Edits to an antibody Fv directed against a bacterial relaxase

The target was a bacterial relaxase, possibly a single domain of the protein, and the binder was an antibody Fv with heavy and light variable chains.

Target sequence: MTYNLIERIENLRKNDKNKSCAAVVRYLRNEKHIKVNTSEFSLFARGTYDPPKSELVLSEADKLVTRWEHEAKYDTERNGSVTA

Starting design: VH: QVQLQQSDAELVKPGASVKISCKASGYTYTPPYLHWVKQKPEQGLEWIGYINLYSGKTKYNEKFKGKATLTADKSSSTAYMQLNSLTSEDSAVYFCKMGPEGYWGQGTTLTVSS VL: DIVMTQSQKFMSTSLGNRVSVTCKASQNIDDELAWFQQKPGQSPKTLIYSATERASGVPDRFTGSGSGTDFTLTINNVQSEDLAEYFCQQEYNWPLTFGGGTKLEIK

Structure prediction before any mutation:
């Protein structure tokens, strides 16, 4: 379930401090060319302000965070194998 | 990939109500907004509203408040649009749409005829 | 509501030509504009979002330009499969609103 982006990002940051809301916003601006700032992203992700562009912003953010979660799972499985 | 499957065409009498369905599959993004759009020949496209398939939250175009009622069944990922007090002005193709990439259903043709 | 105006309802062209479809908003909408293509008998398909960004799988002969109130979809090297109606849509404020459409005919 992908509707709690802030919590998902915070969980990722526990093991990689480069995974942040600011990093999501930079990706959206630089790679997806979406006009958004960190304040807007926070409001969109919390559901307290939902202009039409929030759908695009949250959709692309969800894709990125999902990719980060898959990468983190792969890294954990590899590191878990080495500890033995 | 997202797929939207709409219910079959409807032929109804003025004054009746109709309920059109849109079943979504394969979506993974947030928020899961499902939009409804009306298309009449020569009159273009009108946005009716959206429903969040997860929370049930809706937003309506003011023009369609009282005409359209949006609901969803979260367990089947199916959105419904009920249209009330039908007139010939309601005859159109109705689409559901999901995602900013514009995944569209195939359309449901509604014909309101005496 | 924000009114989106496509002043040309019909446009006719030949294969290989360049055509421009215009769309005007009744107020500033920044770059919050999408372009859709609808071929006869089909559902709409997104071509451009954020005024200039091509959706995945859209040929680079489709380009979007403009900001504020005046927007243009340009189709270079028109192909037979480009026979369609083209709509703009603003995504700046609720309710979402569409232009009236421009039908492209290919001689």
């Amino acid at each position: 379930m992908t509707y709690n982006l802030i919590e998902r990002i915070e969980n990722l940051r526990k093991n990689d401090k480069n995974k942040s809301c600011a990093a999501v916003v930079r990706y959206l601006r630089n790679e997806k060319h979406i006009k958004v700032n960190t304040s807007e992203f926070s409001l969109f992700a919390r559901g307290t302000y939902d202009p039409p562009k929030s759908e695009l912003v949250l959709s692309e953010a969800d894709k990125l965070v999902t990719r980060w979660e898959h990468e983190a799972k792969y890294d954990t499985e590899r590191n878990g194998s080495v500890t033995a | 990939q997202v797929q939207l499957q709409q219910s079959d065409a409807e032929l109804v009498k003025p004054g009746a109500s109709v309920k059109i369905s849109c079943k979504a599959s394969g979506y993974t993004y947030t928020p899961p907004y499902l939009h409804w759009v009306k298309q009449k020949p020569e009159q273009g496209l009108e946005w009716i509203g959206y429903i969040n398939l997860y929370s049930g939250k809706t937003k309506y175009n003011e023009k369609f408040k009282g005409k359209a009622t949006l609901t969803a069944d979260k367990s089947s990922s199916t959105a419904y649009m009920q249209l009330n007090s039908l007139t010939s002005e309601d005859s159109a193709v109705y689409f559901c749409k999901m995602g900013p990439e514009g995944y569209w259903g195939q359309g449901t043709t509604l014909t309101v005829s005496s | 509501d924000i009114v989106m105006t496509q002043s040309q309802k019909f446009m006719s062209t030949s294969l290989g030509n360049r055509v421009s479809v215009t769309c005007k908003a009744s107020q500033n909408i920044d770059d919050e504009l999408a372009w859709f293509q609808q071929k006869p008998g089909q559902s709409p398909k997104t071509l451009i979002y954020s005024a200039t960004e091509r959706a995945s799988g859209v040929p680079d002969r489709f380009t979007g330009s403009g900001s504020g109130t005046d927007f243009t979809l340009t189709i270079n090297n028109v192909q037979s499969e480009d026979l369609a109606e083209y709509f703009c849509q603003q995504e700046y404020n609720w309710p979402l609103t569409f232009g009236g459409g421009t039908k492209l005919e290919i001689k």

The site centered on a helical stretch of the target from about P52 to D62 and the loop leading into it, flanked by the target's N-terminus and the segment from K32 to K35. Antibody positions are numbered sequentially along each chain. All the structures, and every gain, loss or tie described here, were computational estimates and not measurements. Each variant was built on the current lead and compared with it, beginning with the starting design.

1. The edit T to Y at heavy position 30, in CDR-H1, was predicted to boost binding. The threonine had formed a backbone-to-backbone hydrogen bond with target S59. Tyrosine kept that bond and also packed against target Y3 and D62. Its large ring probably covered surface that the short threonine could not reach. This variant became the current lead.

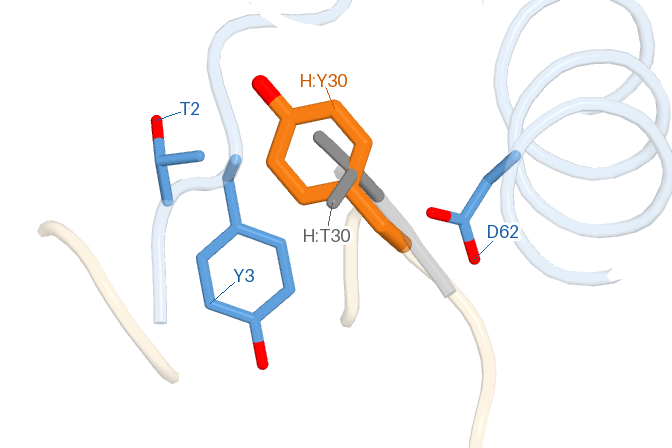
Heavy T to Y at position 30 is shown near target T2, Y3 and D62, with the old side chain gray, the new one orange and the target's residues blue. These views use one predicted model apiece and draw its polar contacts as dashes; only those that persist from model to model count as bonds in the text.

2. Reverting Y to T at heavy position 30, together with Y to F at heavy position 33, was disfavored by the calculation. T30 only grazed target Y3, R8 and D62 and lacked the bond to target S59, while F33 rested against target E55 as the tyrosine had. Elsewhere, heavy Y29 gained packing and heavy G99 a backbone hydrogen bond, but heavy E101 came near the like-charged target E60. Given variant 1, losing the ring at 30 was a likely cost, though the effect of F33 was not isolated.

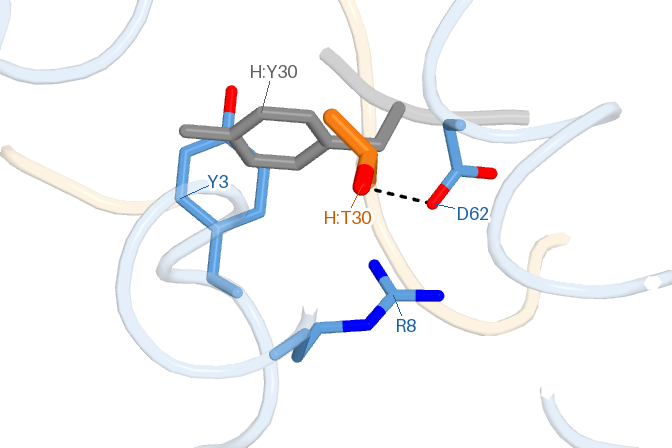
Heavy Y to T at position 30 is shown with target Y3, R8 and D62.

3. Changing Y to K at heavy position 29 was expected to hurt. The tyrosine had made only faint contact with target S59 and D62. Lysine formed a salt bridge with target E69 but also lay against the positively charged target R8. That repulsion may have outweighed both the bridge and the new polar contacts of heavy G99 and E101.

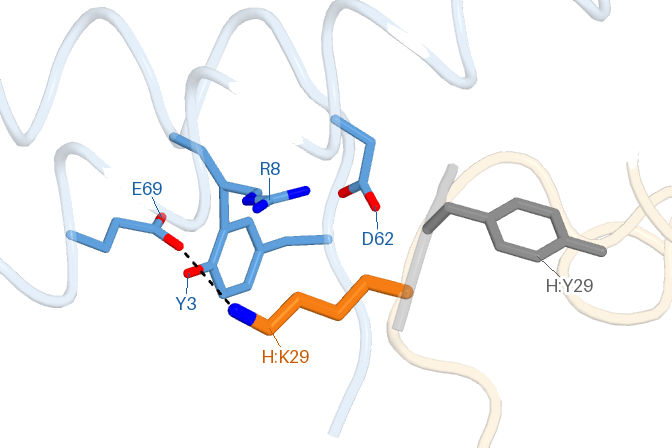
Heavy Y to K at position 29 is shown with target Y3, R8, D62 and E69, the old binder laid onto the new pose.

4. The pairing of Y to F at heavy position 29 with E to K at light position 53, in CDR-L2, was predicted to stabilize the complex. F29, like the tyrosine, hardly met the target. Light E53 had only brushed target K32 and H33, whereas K53 made a hydrogen bond to the backbone of target K32. A lysine can donate to a backbone carbonyl, which glutamate normally cannot, but the two edits were not tested apart. The gain came even though heavy P100 lost its packing on target E55 and light Y49 its packing on target L56. Both edits entered the current lead.

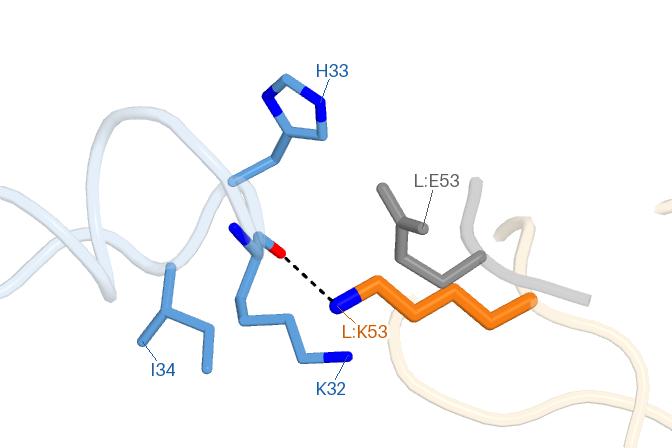
Light E to K at position 53 is shown with target K32, H33 and I34.

5. A variant with Y to R at heavy position 30 and P to A at heavy position 100, in CDR-H3, was predicted to diminish binding. Arginine packed against target M1 and D62 and formed a salt bridge with the latter. However, it gave up the contacts with target Y3 and S59 and approached the like-charged target R8. A100 kept the proline's contact with target L56 but not with S59. Either edit could have been responsible.

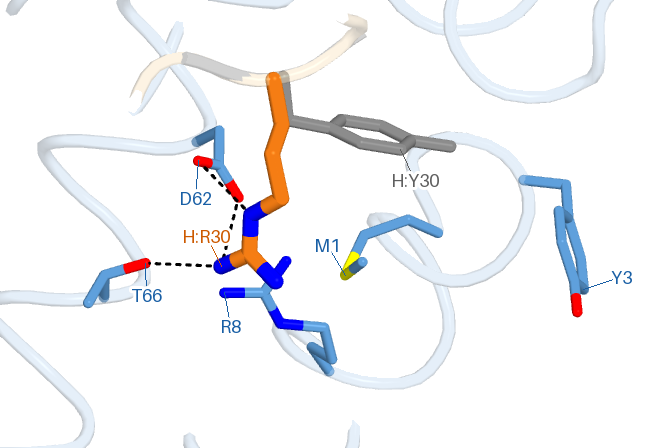
Heavy Y to R at position 30 is shown with target M1, Y3, R8, D62 and T66.

6. Combining Y to F at heavy position 50, in CDR-H2, with Y to R at light framework position 49 left predicted binding about the same. Removing the hydroxyl at heavy 50 removed a hydrogen bond to target D50. Light Y49 had been at the edge of target L56, and arginine found no stable contact. The hydrogen bond thus appeared dispensable, unless the other edit masked its loss. The current lead was kept.

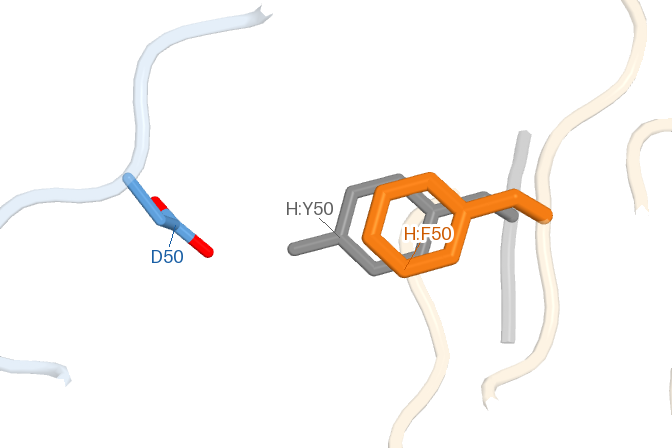
Heavy Y to F at position 50 is shown with target D50.

7. The calculation was indifferent to Y to G at heavy position 54, in CDR-H2. The tyrosine had packed against target T2 and Y3, and glycine made no lasting contact. This packing at the target's N-terminus seemed to be worth little, but the edit offered no gain and was not carried forward.

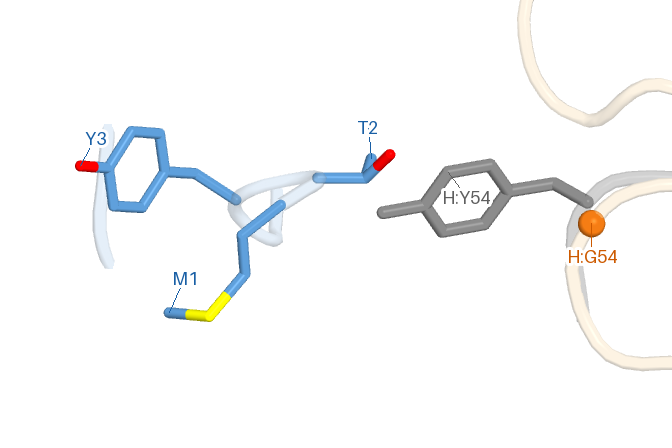
Heavy Y to G at position 54 is shown with target M1, T2 and Y3.

8. Replacing N with Y at heavy position 52 was predicted to destabilize the complex. Neither residue held a steady contact with the target, so the contacts did not explain the result. The bulkier ring may have disturbed the shape of CDR-H2.

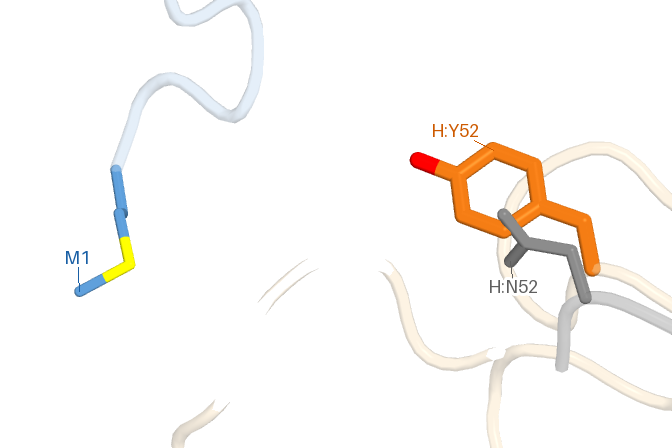
Heavy N to Y at position 52 is shown with target M1.

9. The single edit Y to G at heavy position 30 was disfavored by the calculation. The packing against target Y3 and D62 and the bond to target S59 disappeared. A backbone hydrogen bond to target D62, and new contact between heavy F29 and target T66, did not make up for them. Together with variant 1, this pointed to the tyrosine side chain as a real contributor in the model.

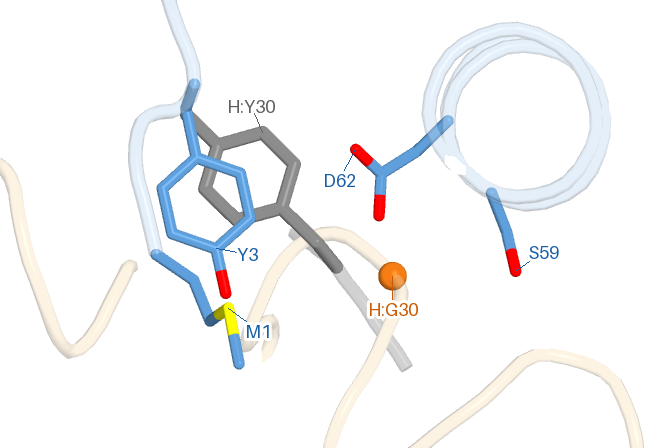
Heavy Y to G at position 30 is shown with target M1, Y3, S59 and D62.

10. Together, S to N at heavy position 55 and L to S at light position 96, in CDR-L3, were expected neither to help nor to hurt. Heavy 55 had no steady target contact in either form. The small, polar serine lost the leucine's packing against target P52, which suggested that this contact was not critical. Neither edit was retained.

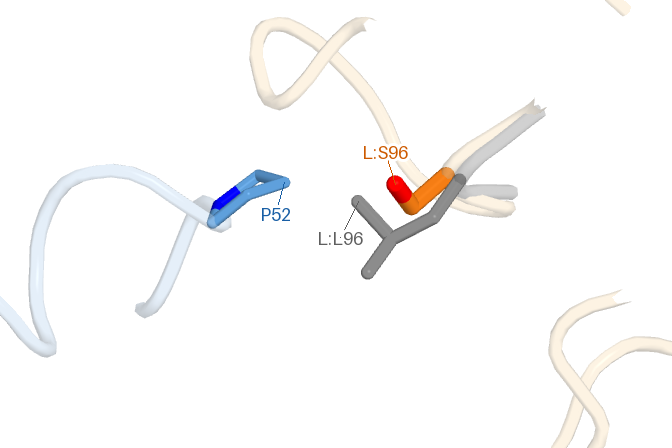
Light L to S at position 96 is shown with target P52.

11. Changing S to K at heavy position 55 had no clear effect on predicted binding. Lysine, like serine and asparagine, failed to engage the target, although light Y49 regained contact with target L56. The position seemed tolerant of polar side chains, and the current lead stayed as it was.

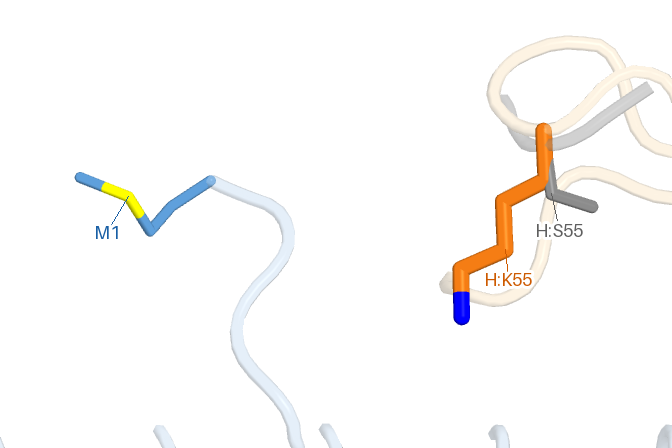
Heavy S to K at position 55 is shown with target M1.

12. The edits Y to S at heavy position 30 and G to D at heavy position 99, in CDR-H3, were predicted to diminish binding sharply. Serine lost the tyrosine's packing and backbone bond and only skimmed target D62. Where glycine had lightly touched target E55, aspartate placed a negative charge beside it. Heavy P31 also lost contact with target L58. Lost packing, crowding at 99 and charge repulsion could all have contributed.

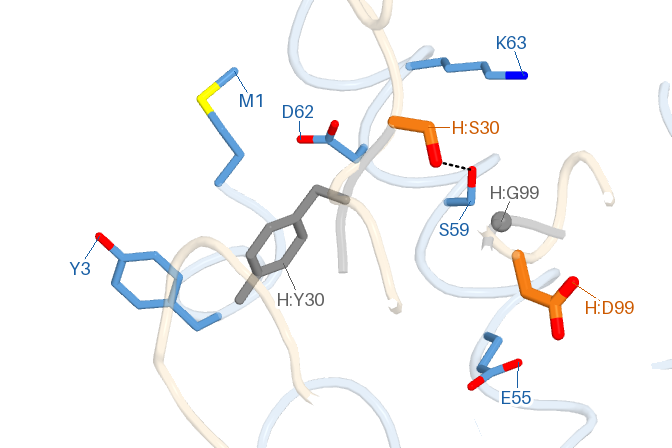
Heavy Y to S at position 30 and G to D at position 99 are shown with target M1, Y3, E55, S59, D62 and K63.

13. Introducing Y to K at heavy position 33 along with E to L at light position 32, in CDR-L1, was favored by the calculation. Heavy K33 kept the tyrosine's packing against target E55 and added a salt bridge with target D50, a good chemical match for this acidic patch. Light E32 had scarcely reached target K53, whereas leucine packed against it, plausibly along the lysine's hydrocarbon stem. The credit could not be divided, and both edits joined the current lead.

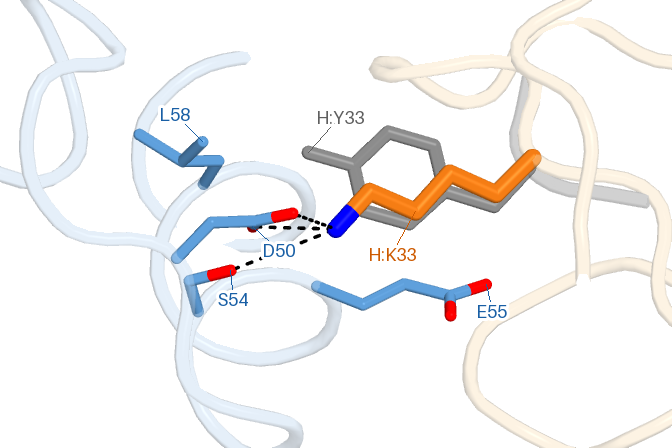
Heavy Y to K at position 33 is shown with target D50, S54, E55 and L58.

14. A variant carrying T to V at heavy position 28 and W to D at light position 94, in CDR-L3, was expected to hurt. Heavy 28 stayed in marginal contact with target D62. The tryptophan had packed against target P51 and P52 and made a hydrogen bond to the backbone of target D50. Aspartate kept only the P52 contact, although heavy K59 picked up a bond to the D50 backbone. Losing the indole, which offers both a flat face and a hydrogen-bond donor, was the likelier cause, but it was not tested alone.

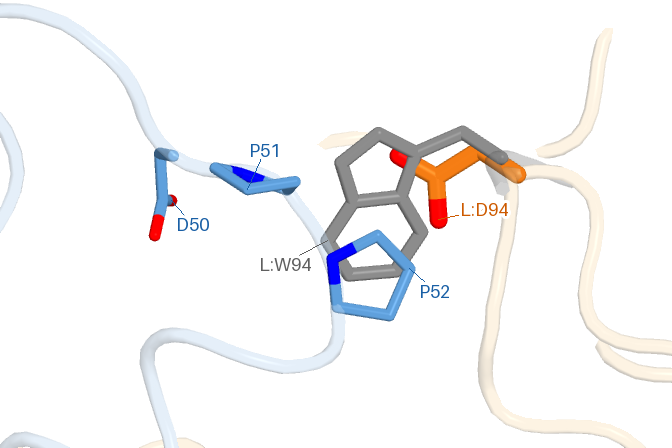
Light W to D at position 94 is shown with target D50, P51 and P52.

15. Pairing G to Q at heavy position 99 with Y to F at light position 49 was predicted to destabilize the complex severely. Glutamine touched target E55 as lightly as glycine had, and F49 packed more closely against target L56. Heavy Y30 traded its backbone bond with target S59 for one with target D62. These changes did not readily explain so large a loss. Both variants that replaced G99 fared very poorly, even with an uncharged residue, which suggested a need for glycine's small size or backbone freedom. Each, however, carried a second edit.

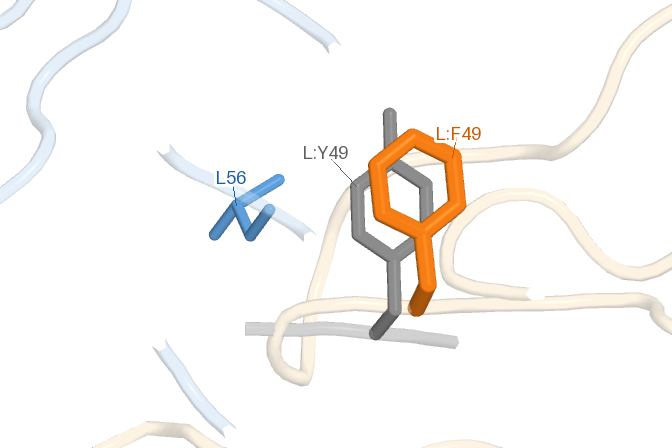
Light Y to F at position 49 is shown with target L56.

16. The light-chain edits K to D at position 53 and N to M at position 93 were neutral in the calculation. Aspartate lost the hydrogen bond to the backbone of target K32, while methionine, like asparagine, only brushed target P52. The tie cast doubt on how much that bond had contributed in variant 4. The current lead was unchanged.

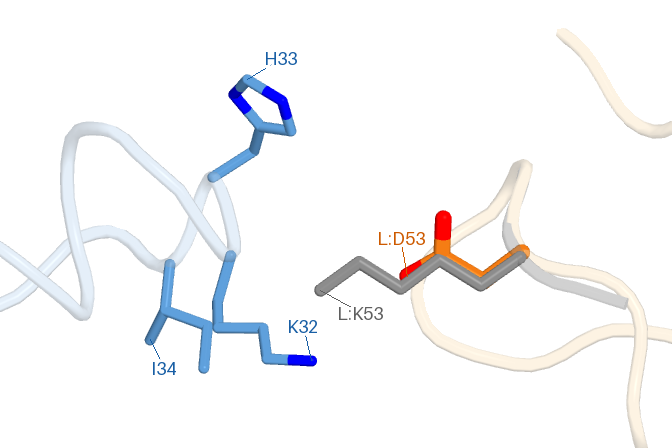
Light K to D at position 53 is shown with target K32, H33 and I34.

17. Changing P to H at heavy position 31 and K to E at light position 53 was predicted to diminish binding. The proline had packed against target L58, whereas histidine only grazed target S59, and neighboring heavy Y30 lost its backbone bond to that residue. Light E53 made no stable contact. Since an acid at light 53 had been tolerated in variant 16, the loss of the proline, which may also have braced CDR-H1, was the more probable cause.

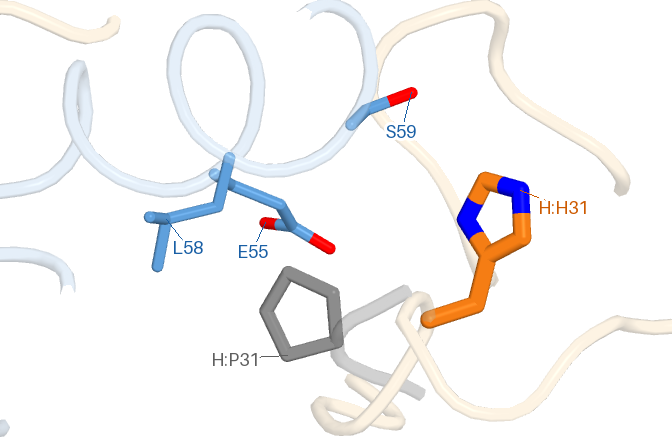
Heavy P to H at position 31 is shown with target E55, L58 and S59.

The best design overall was variant 13, which was strongly favored over the start by the calculation and had a confidently predicted interface. In the heavy chain it carried Y to F at position 29, T to Y at position 30 and Y to K at position 33. In the light chain it carried E to L at position 32 and E to K at position 53.

Final design: VH: QVQLQQSDAELVKPGASVKISCKASGYTFYPPKLHWVKQKPEQGLEWIGYINLYSGKTKYNEKFKGKATLTADKSSSTAYMQLNSLTSEDSAVYFCKMGPEGYWGQGTTLTVSS VL: DIVMTQSQKFMSTSLGNRVSVTCKASQNIDDLLAWFQQKPGQSPKTLIYSATKRASGVPDRFTGSGSGTDFTLTINNVQSEDLAEYFCQQEYNWPLTFGGGTKLEIK

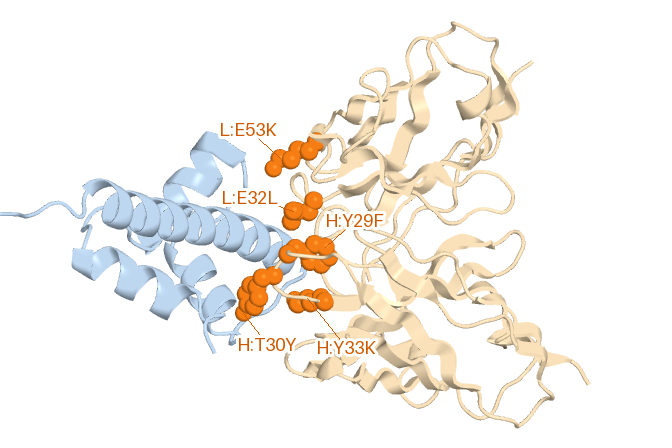
The whole final complex is shown with the target pale blue, the binder pale orange and the side chains that differ from the start as orange spheres.

For this target, the predictions most clearly favored tyrosine at heavy 30, which in the final model packed against target Y3, L58 and D62 and bonded through its backbone to target S59. Around the acidic target D50 and E55, the preferred design offered positive charges and hydrogen-bonding groups: heavy K33 and K57 formed salt bridges with D50, and heavy H35 bonded to E55. Evidence from paired edits also supported proline at heavy 31 and 100 against the helix, glycine at heavy 99, tryptophan at light 94 over target P51 and P52, and leucine at light 32 against target K53. Heavy 54 and 55 looked tolerant, as did heavy 50 and light 53 and 96 in paired edits. The predictions argued against small residues at heavy 30, positive charges near target R8, tyrosine at heavy 52 and, tentatively, any added side chain at heavy 99.